# Shaping a minibinder against an ArnR1-like winged helix protein

The target is an ArnR1-like winged helix-turn-helix domain-containing protein from Sulfolobaceae: MTETVMGRKKRTRYEIIHDILSQCENGAKKTWLMYKANLSYELTNNYINRLVEKDLITSKDGLYYLTDKGKKLLELLKEYKEKKTALDKVTAQIKEIYGED

The starting design is a 93-residue minibinder: HENYELSPEEREAFFKAQASLLGVTLEEFLEILKFIGKEFGFESAEDMIDMQYIAYIMIKEEAKEEGISMQEAIEKDLEFMKPYVEKYRRKNQ

Predicted starting complex, target first:
Amino acid sequence: MTETVMGRKKRTRYEIIHDILSQCENGAKKTWLMYKANLSYELTNNYINRLVEKDLITSKDGLYYLTDKGKKLLELLKEYKEKKTALDKVTAQIKEIYGED
Amino acid sequence: HENYELSPEEREAFFKAQASLLGVTLEEFLEILKFIGKEFGFESAEDMIDMQYIAYIMIKEEAKEEGISMQEAIEKDLEFMKPYVEKYRRKNQ
């Protein structure tokens, strides 16, 4: 779970991209990407189109797969997500003790 | 604009078809969808259920484009859920 300055929970863009790319490791239908991303149909399409444009994923026989560039990015995003999760845990512990201003 | 609304009849038929193909009751299928939402860390596990309305439209388009039956298209989509059906069942033993 991610908090913003305005107190709204949402995932970072990189967390969303991580979730999409991880589904593509063995090929994924667009519906499966939408499930994992938990986004509207329009946003799902926007992410997919951007990732295709950046040569991070490619389409073959109705499935989306990682390119070599996509595989490299996914490895970085795994590290990003791990660090983000750890940061979020510490942030929550701080808030529990410190409270609100 | 996309229309995500399905008639009550279309919704029921779709969920029943999915449950039947997975070998679970309709009640179990809805619980499995919520389980998947929790596994993905959704704030609301019911989001997984709501996304099925959009998925229906996408699967219907796939069936049309590939020239396969709606049942065949649903079956292909359900491959995503089979590992979670098994995980759900292990948790309920």

The site centres on the target's helical residues T31, W32, M34 and Y35, flanked by K29 on one side and N38 and Y41 on the other. Every structure here is computed, and every verdict on binding is drawn from those models, not from measurement. Each mutant is compared with its parent, the best design so far.

## The central helix and the N38 loop

What does E2A+I54L+M58L do to the starting design?

Result: It is predicted to weaken binding greatly, and the parent stays. Binder E2 has no steady contact, whereas I54 and M58 both rest against target M34 and Y41. The mutant cannot be placed reliably, hinting that shape matters here as well as hydrophobicity.

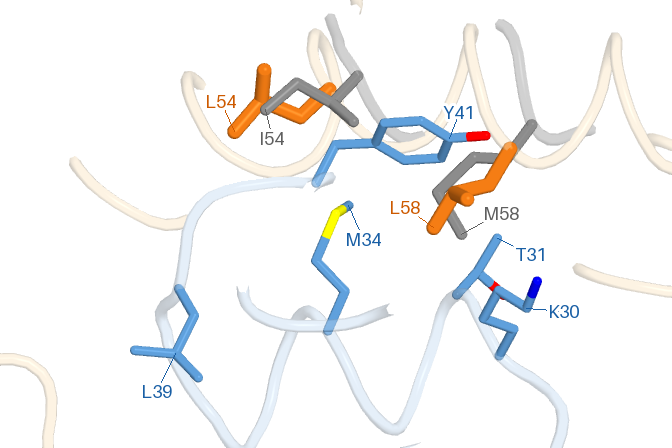
M58L and I54L (old side chains gray, new orange) are shown with target K30, T31, M34 and Y41 (blue). Here and below, any dashes link polar atoms that lie close in one sampled model; the text goes by what most predictions agree on, which may be fewer bonds.

What should we expect from A55L+M58K+D77N?

Result: It is predicted to be very harmful, with no dependable binding pose. In the parent, A55 meets target Y35, M58 covers target M34, and D77 hydrogen-bonds to target T31, Y35 and W32. Crowding, a buried charge or altered hydrogen bonding could each be responsible.

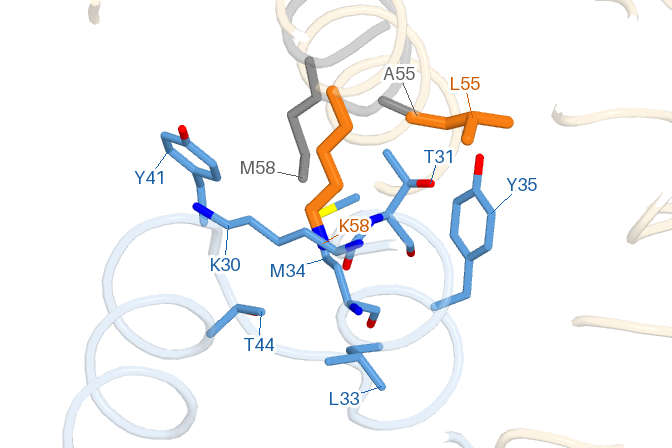
M58K and A55L are overlaid on the parent's pose beside target T31, M34, Y35 and Y41.

Does the added hydroxyl of F42Y matter?

Result: It is predicted to strengthen binding, and this mutant becomes the parent. The ring keeps its contact with target N38 and gains a hydrogen bond to the target's Y35 backbone. That bond plausibly explains the gain, though other contacts also rearrange.

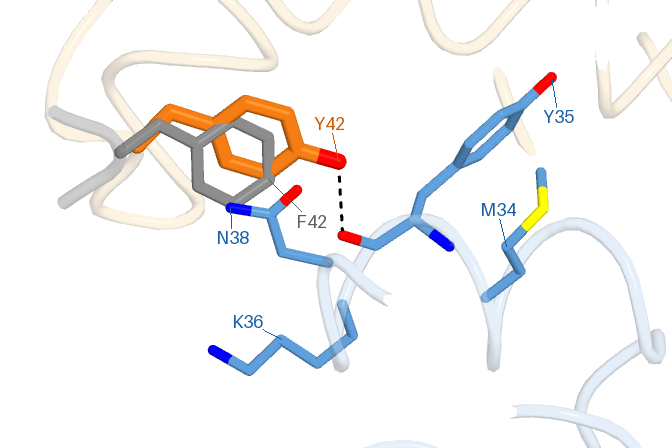
F42Y is shown beside target Y35 and N38.

How does M51K+E66R fare?

Result: It is predicted to be helpful, and both substitutions carry forward. Binder K51 gives up methionine's contact with target M34 but hydrogen-bonds to target N38 and the L39 backbone. Position 66, previously free, now grazes target D61 and G62, and binder D77 gains a salt bridge to target K29. Either substitution could contribute.

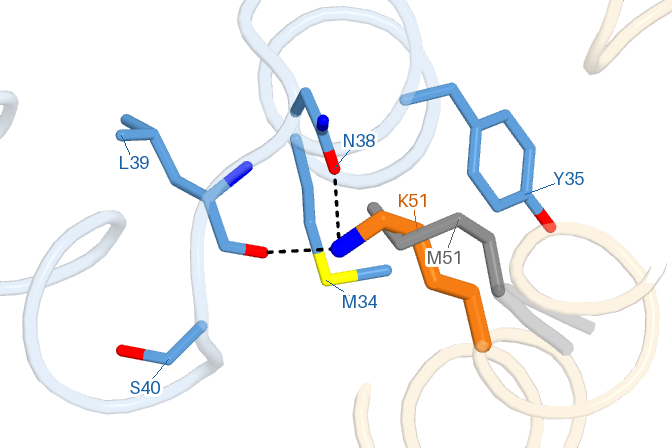
M51K appears with target M34, Y35, N38 and L39.

What happens with F40L alone?

Result: It is predicted to be harmless but no real gain, so the parent stays. Leucine keeps contact with target Y35 and K36 while losing W32, which suggests the ring is dispensable in this background.

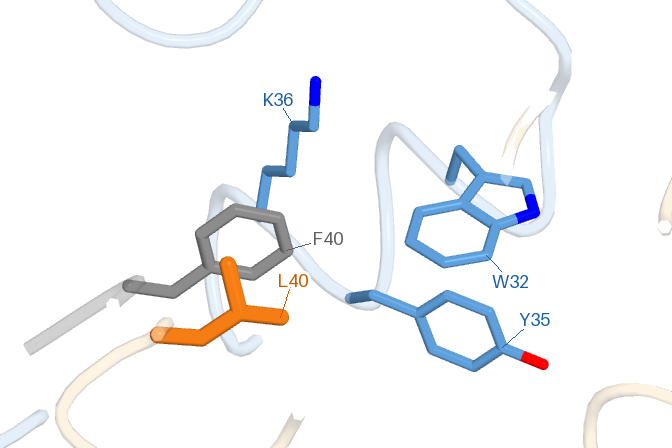
F40L faces target W32, Y35 and K36.

And Y42S+M48E+E61V?

Result: This is predicted to weaken binding severely, leaving the pose uncertain. Parent residues Y42 and M48 engage target Y35, and E61 hydrogen-bonds to target Y41. Serine may be too short, glutamate may resist burial, and valine's side chain cannot hydrogen-bond.

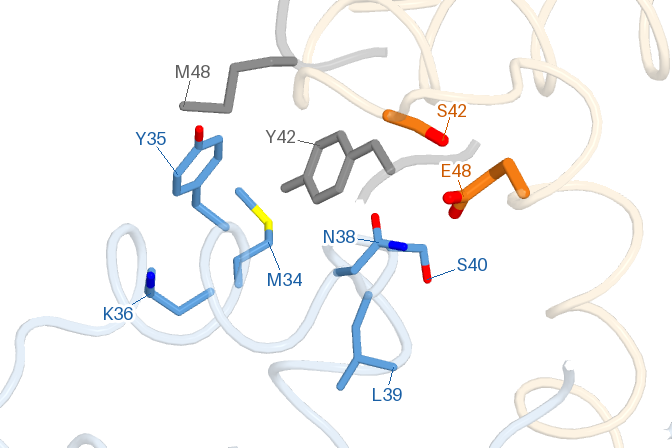
Y42S and M48E are drawn with target Y35 and N38.

## Around target K29, W32 and Y41

Where does I57H+E62K+F80H lead?

Result: It is predicted to be very harmful, and no reliable complex emerges. In the parent, I57 skims target Y41, E62 forms a salt bridge with target K29, and F80 lies against target K29, W32 and L63. Reversing the charge opposite a lysine is one plausible cause.

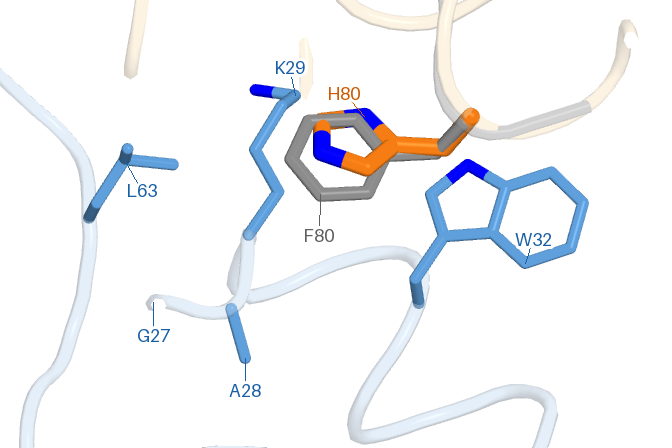
F80H is overlaid on the parent's pose near target K29, W32 and L63.

What about A55W+M58T+F80I?

Result: It is predicted to weaken binding sharply. Binder W55 adds target T31 to its Y35 contact, but the short T58 loses target M34 and Y41, and I80 loses target L63. Binder D77 also loses its bond to target W32. Added bulk at 55 apparently cannot make up for these losses.

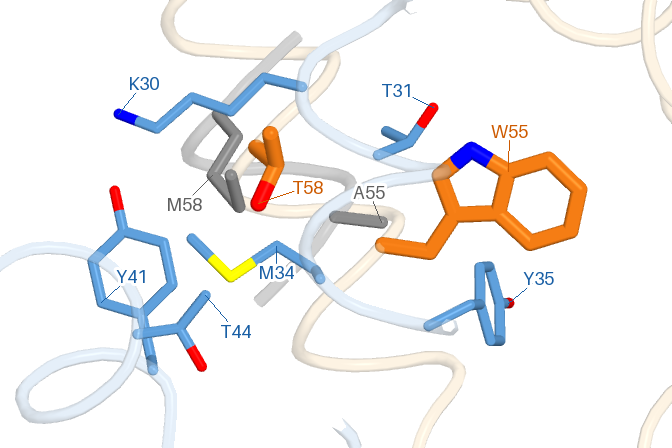
M58T and A55W are shown among target T31, M34, Y35 and Y41.

Does E43K+F80N change the picture?

Result: It is predicted to leave binding about unchanged, and is not kept. Binder K43 meets target R8 more fully. N80 retains target W32 and swaps packing against K29 and L63 for hydrogen bonds to the target's G27 and K29 backbone, while binder D77 loses its salt bridge. Gains and losses may cancel.

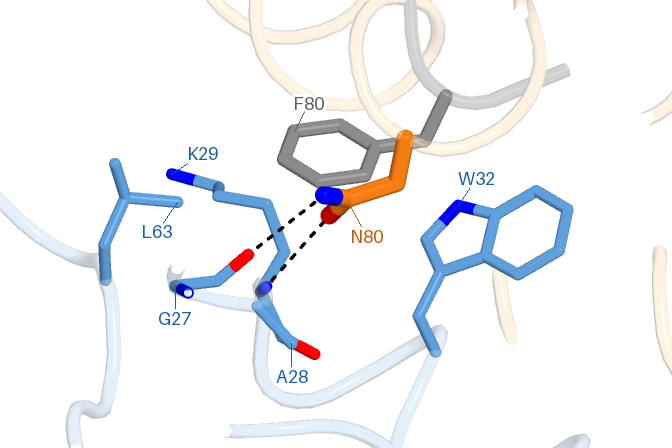
F80N is shown with target G27, K29, W32 and L63.

How does A17V+K51S+F80Q compare?

Result: It is predicted to strengthen binding and becomes the parent. Binder Q80 loses target L63 but bonds to the target's G27 and K29 backbone while resting against A28, K29 and W32. S51 trades lysine's hydrogen bonds for contact with target M34, and binder I54, I57 and M58 gain contacts, perhaps because their helix can settle closer. Position 17 makes no steady contact before or after. No substitution can claim the credit alone.

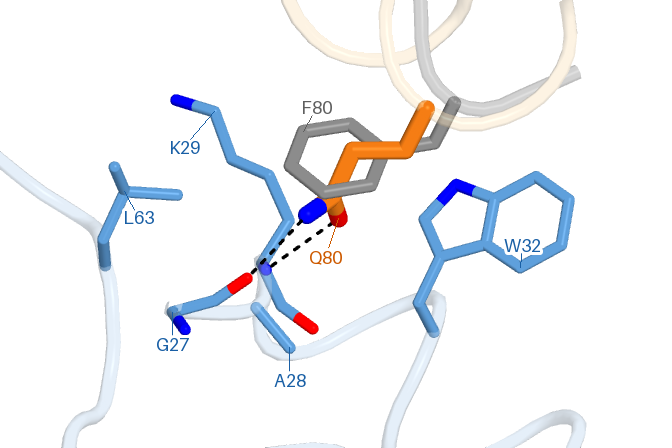
F80Q appears beside target G27, A28, K29 and W32.

What follows from S51K+Q80N?

Result: The pair is predicted to be harmful. Binder K51 regains its hydrogen bonds, but the new contacts of I54, I57 and M58 with target S40, Y41 and T44 vanish. N80 keeps its bonds to the target backbone yet loses packing against target A28 and K29. Close fit seems to outweigh the extra bonds.

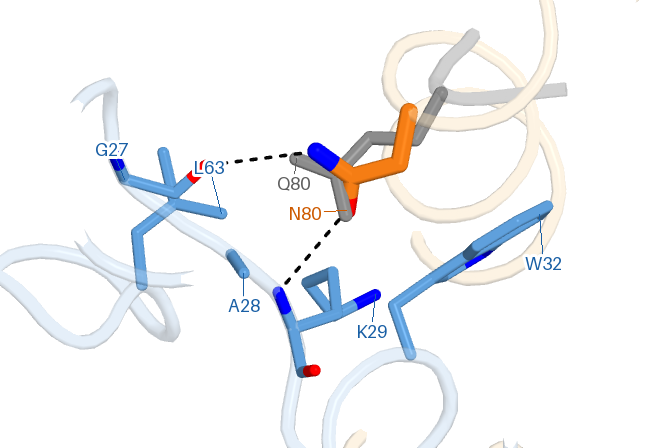
Q80N is drawn with target G27, A28, K29 and W32.

How would you judge I54M+R66N+K76I?

Result: It is predicted to weaken binding. N66 removes a like charge near target K29, and I76 lies more fully against that lysine. However, binder positions 54 and 57 both lose target Y41, and S51 and M58 also shed contacts, which may be the greater cost.

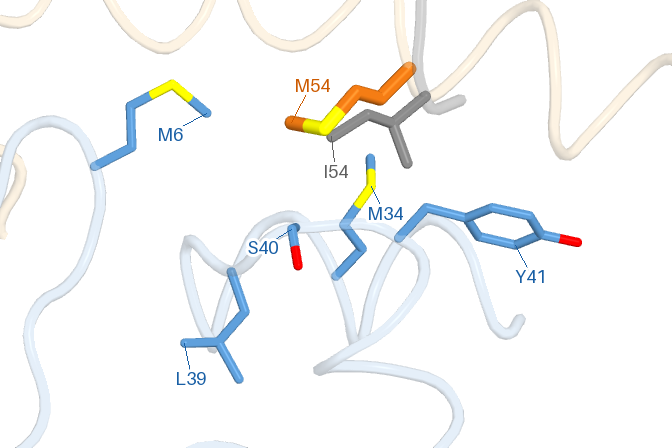
I54M is shown near target M34, S40 and Y41.

What happens when F40L+Q80N come together?

Result: They are predicted to be very harmful. Binder L40 loses target W32 and K36, keeping only Y35, while N80 loses its bonds to the target backbone and touches only W32. F40L is tolerated in an earlier parent, so the cause may be Q80N or the combination.

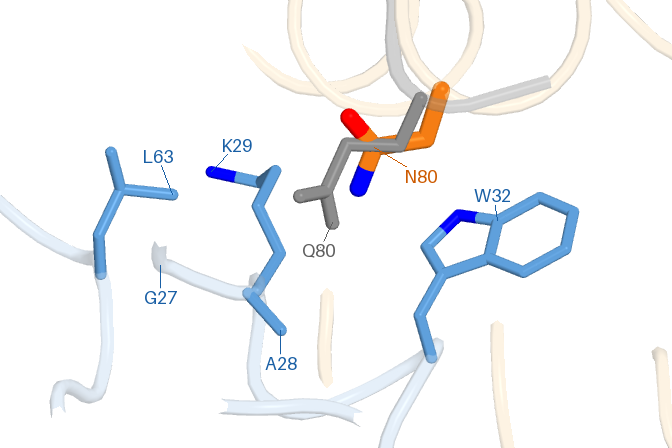
Q80N appears with target G27, K29 and W32.

What does E2P+I36S+E62M do?

Result: It is predicted to weaken binding greatly, with no trustworthy pose. Parent E2 has no steady partner, but I36 leans on target W32 and E62 pairs with target K29. Both mutants that replace E62 fare badly, which suggests, without isolating it, that the salt bridge matters.

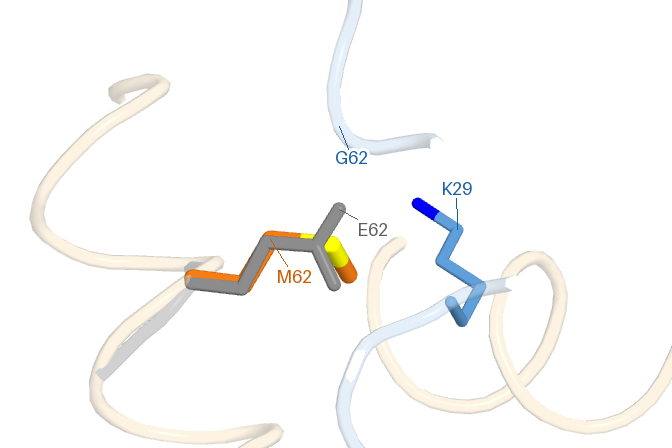
E62M is overlaid on the parent's pose near target K29 and G62.

## The binder's fourth helix

What is the effect of E43H+E61F+D77E?

Result: It is predicted to be very harmful, and the pose shifts. The longer binder E77 still bonds to target T31 and W32, but F61 loses glutamate's hold on target Y41, and H43 only brushes target G7 and R8. The extra length at 77 or the lost bond at 61 may displace the binder.

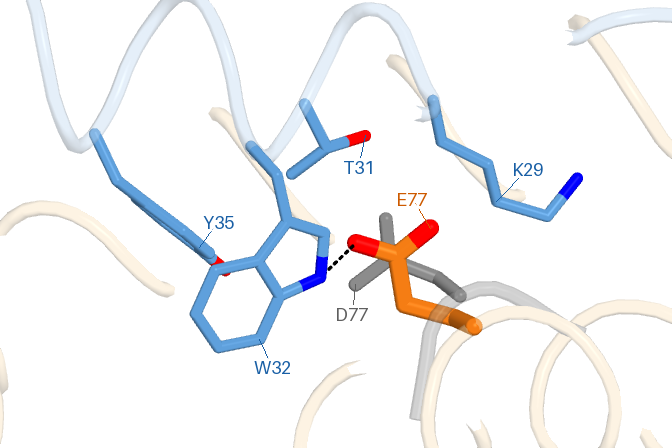
D77E is shown with target K29, T31 and W32.

And E2Y+K76Y+Y84L?

Result: This mutant is predicted to weaken binding. Binder Y2 now grazes target Y41, Y76 rests on target K29 and bonds to the target's D61 backbone, and L84 keeps tyrosine's contact with target W32. These contacts do not explain the decline.

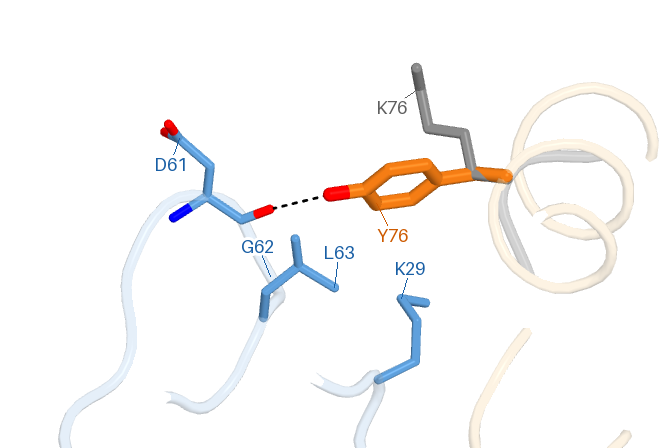
K76Y appears beside target K29 and D61.

Which way does K76S+Q80N go?

Result: It is predicted to be harmful. Binder S76 turns a faint contact with target K29 into a hydrogen bond, but N80 retains only target W32. Asparagine, one methylene shorter than glutamine, probably reaches the target loop less easily.

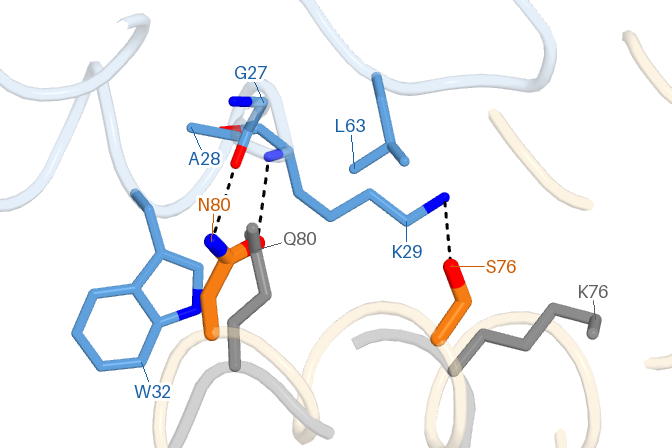
Q80N and K76S are drawn with target G27, A28, K29 and W32.

What do you expect of I36V+F40L+Q80F?

Result: It is predicted to weaken binding. Binder V36 keeps target W32, while L40 loses target W32 and K36 and gains a backbone hydrogen bond to target R8. F80 recovers target L63 but cannot make glutamine's hydrogen bonds, a possible source of the loss.

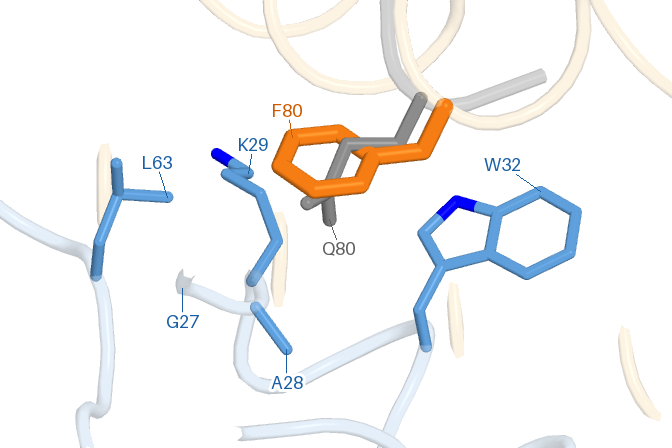
Q80F is shown with target G27, K29, W32 and L63.

## The whole interface

The best design is A17V+F42Y+M51S+E66R+F80Q, predicted to bind far better than the start, with a confidently modelled interface: HENYELSPEEREAFFKVQASLLGVTLEEFLEILKFIGKEFGYESAEDMIDSQYIAYIMIKEEAKERGISMQEAIEKDLEQMKPYVEKYRRKNQ

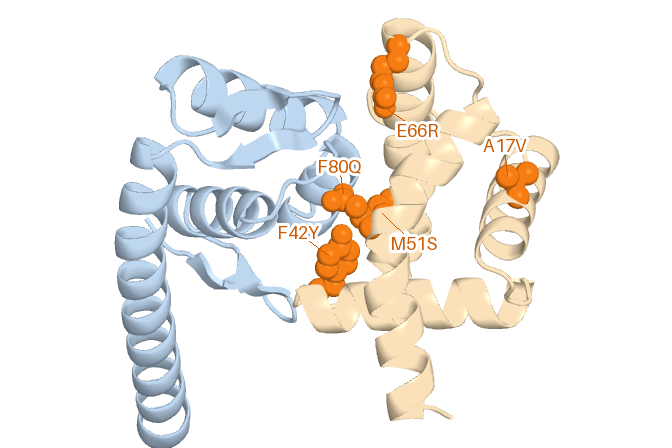
The final complex shows the target in pale blue, the binder in pale orange and the substituted side chains as orange spheres.

So what does this target want? The predictions favor a fitted hydrophobic surface: binder I54 and M58 against target M34 and Y41, M48 and a small A55 against target Y35, and I36, F40, M81 and Y84 around target W32.

They also favor polar groups of suitable reach: binder Y42 bonding to the target's Y35 backbone, Q80 to its G27 and K29 backbone, and a small serine at binder position 51. The binder's acidic E61, E62 and D77 serve target Y41, K29 and T31, respectively.

The predictions disfavor mutants that replace M58, enlarge A55, remove those acids or shorten Q80. Only F42Y shows a benefit in isolation, so the other preferences remain inferences from combined substitutions.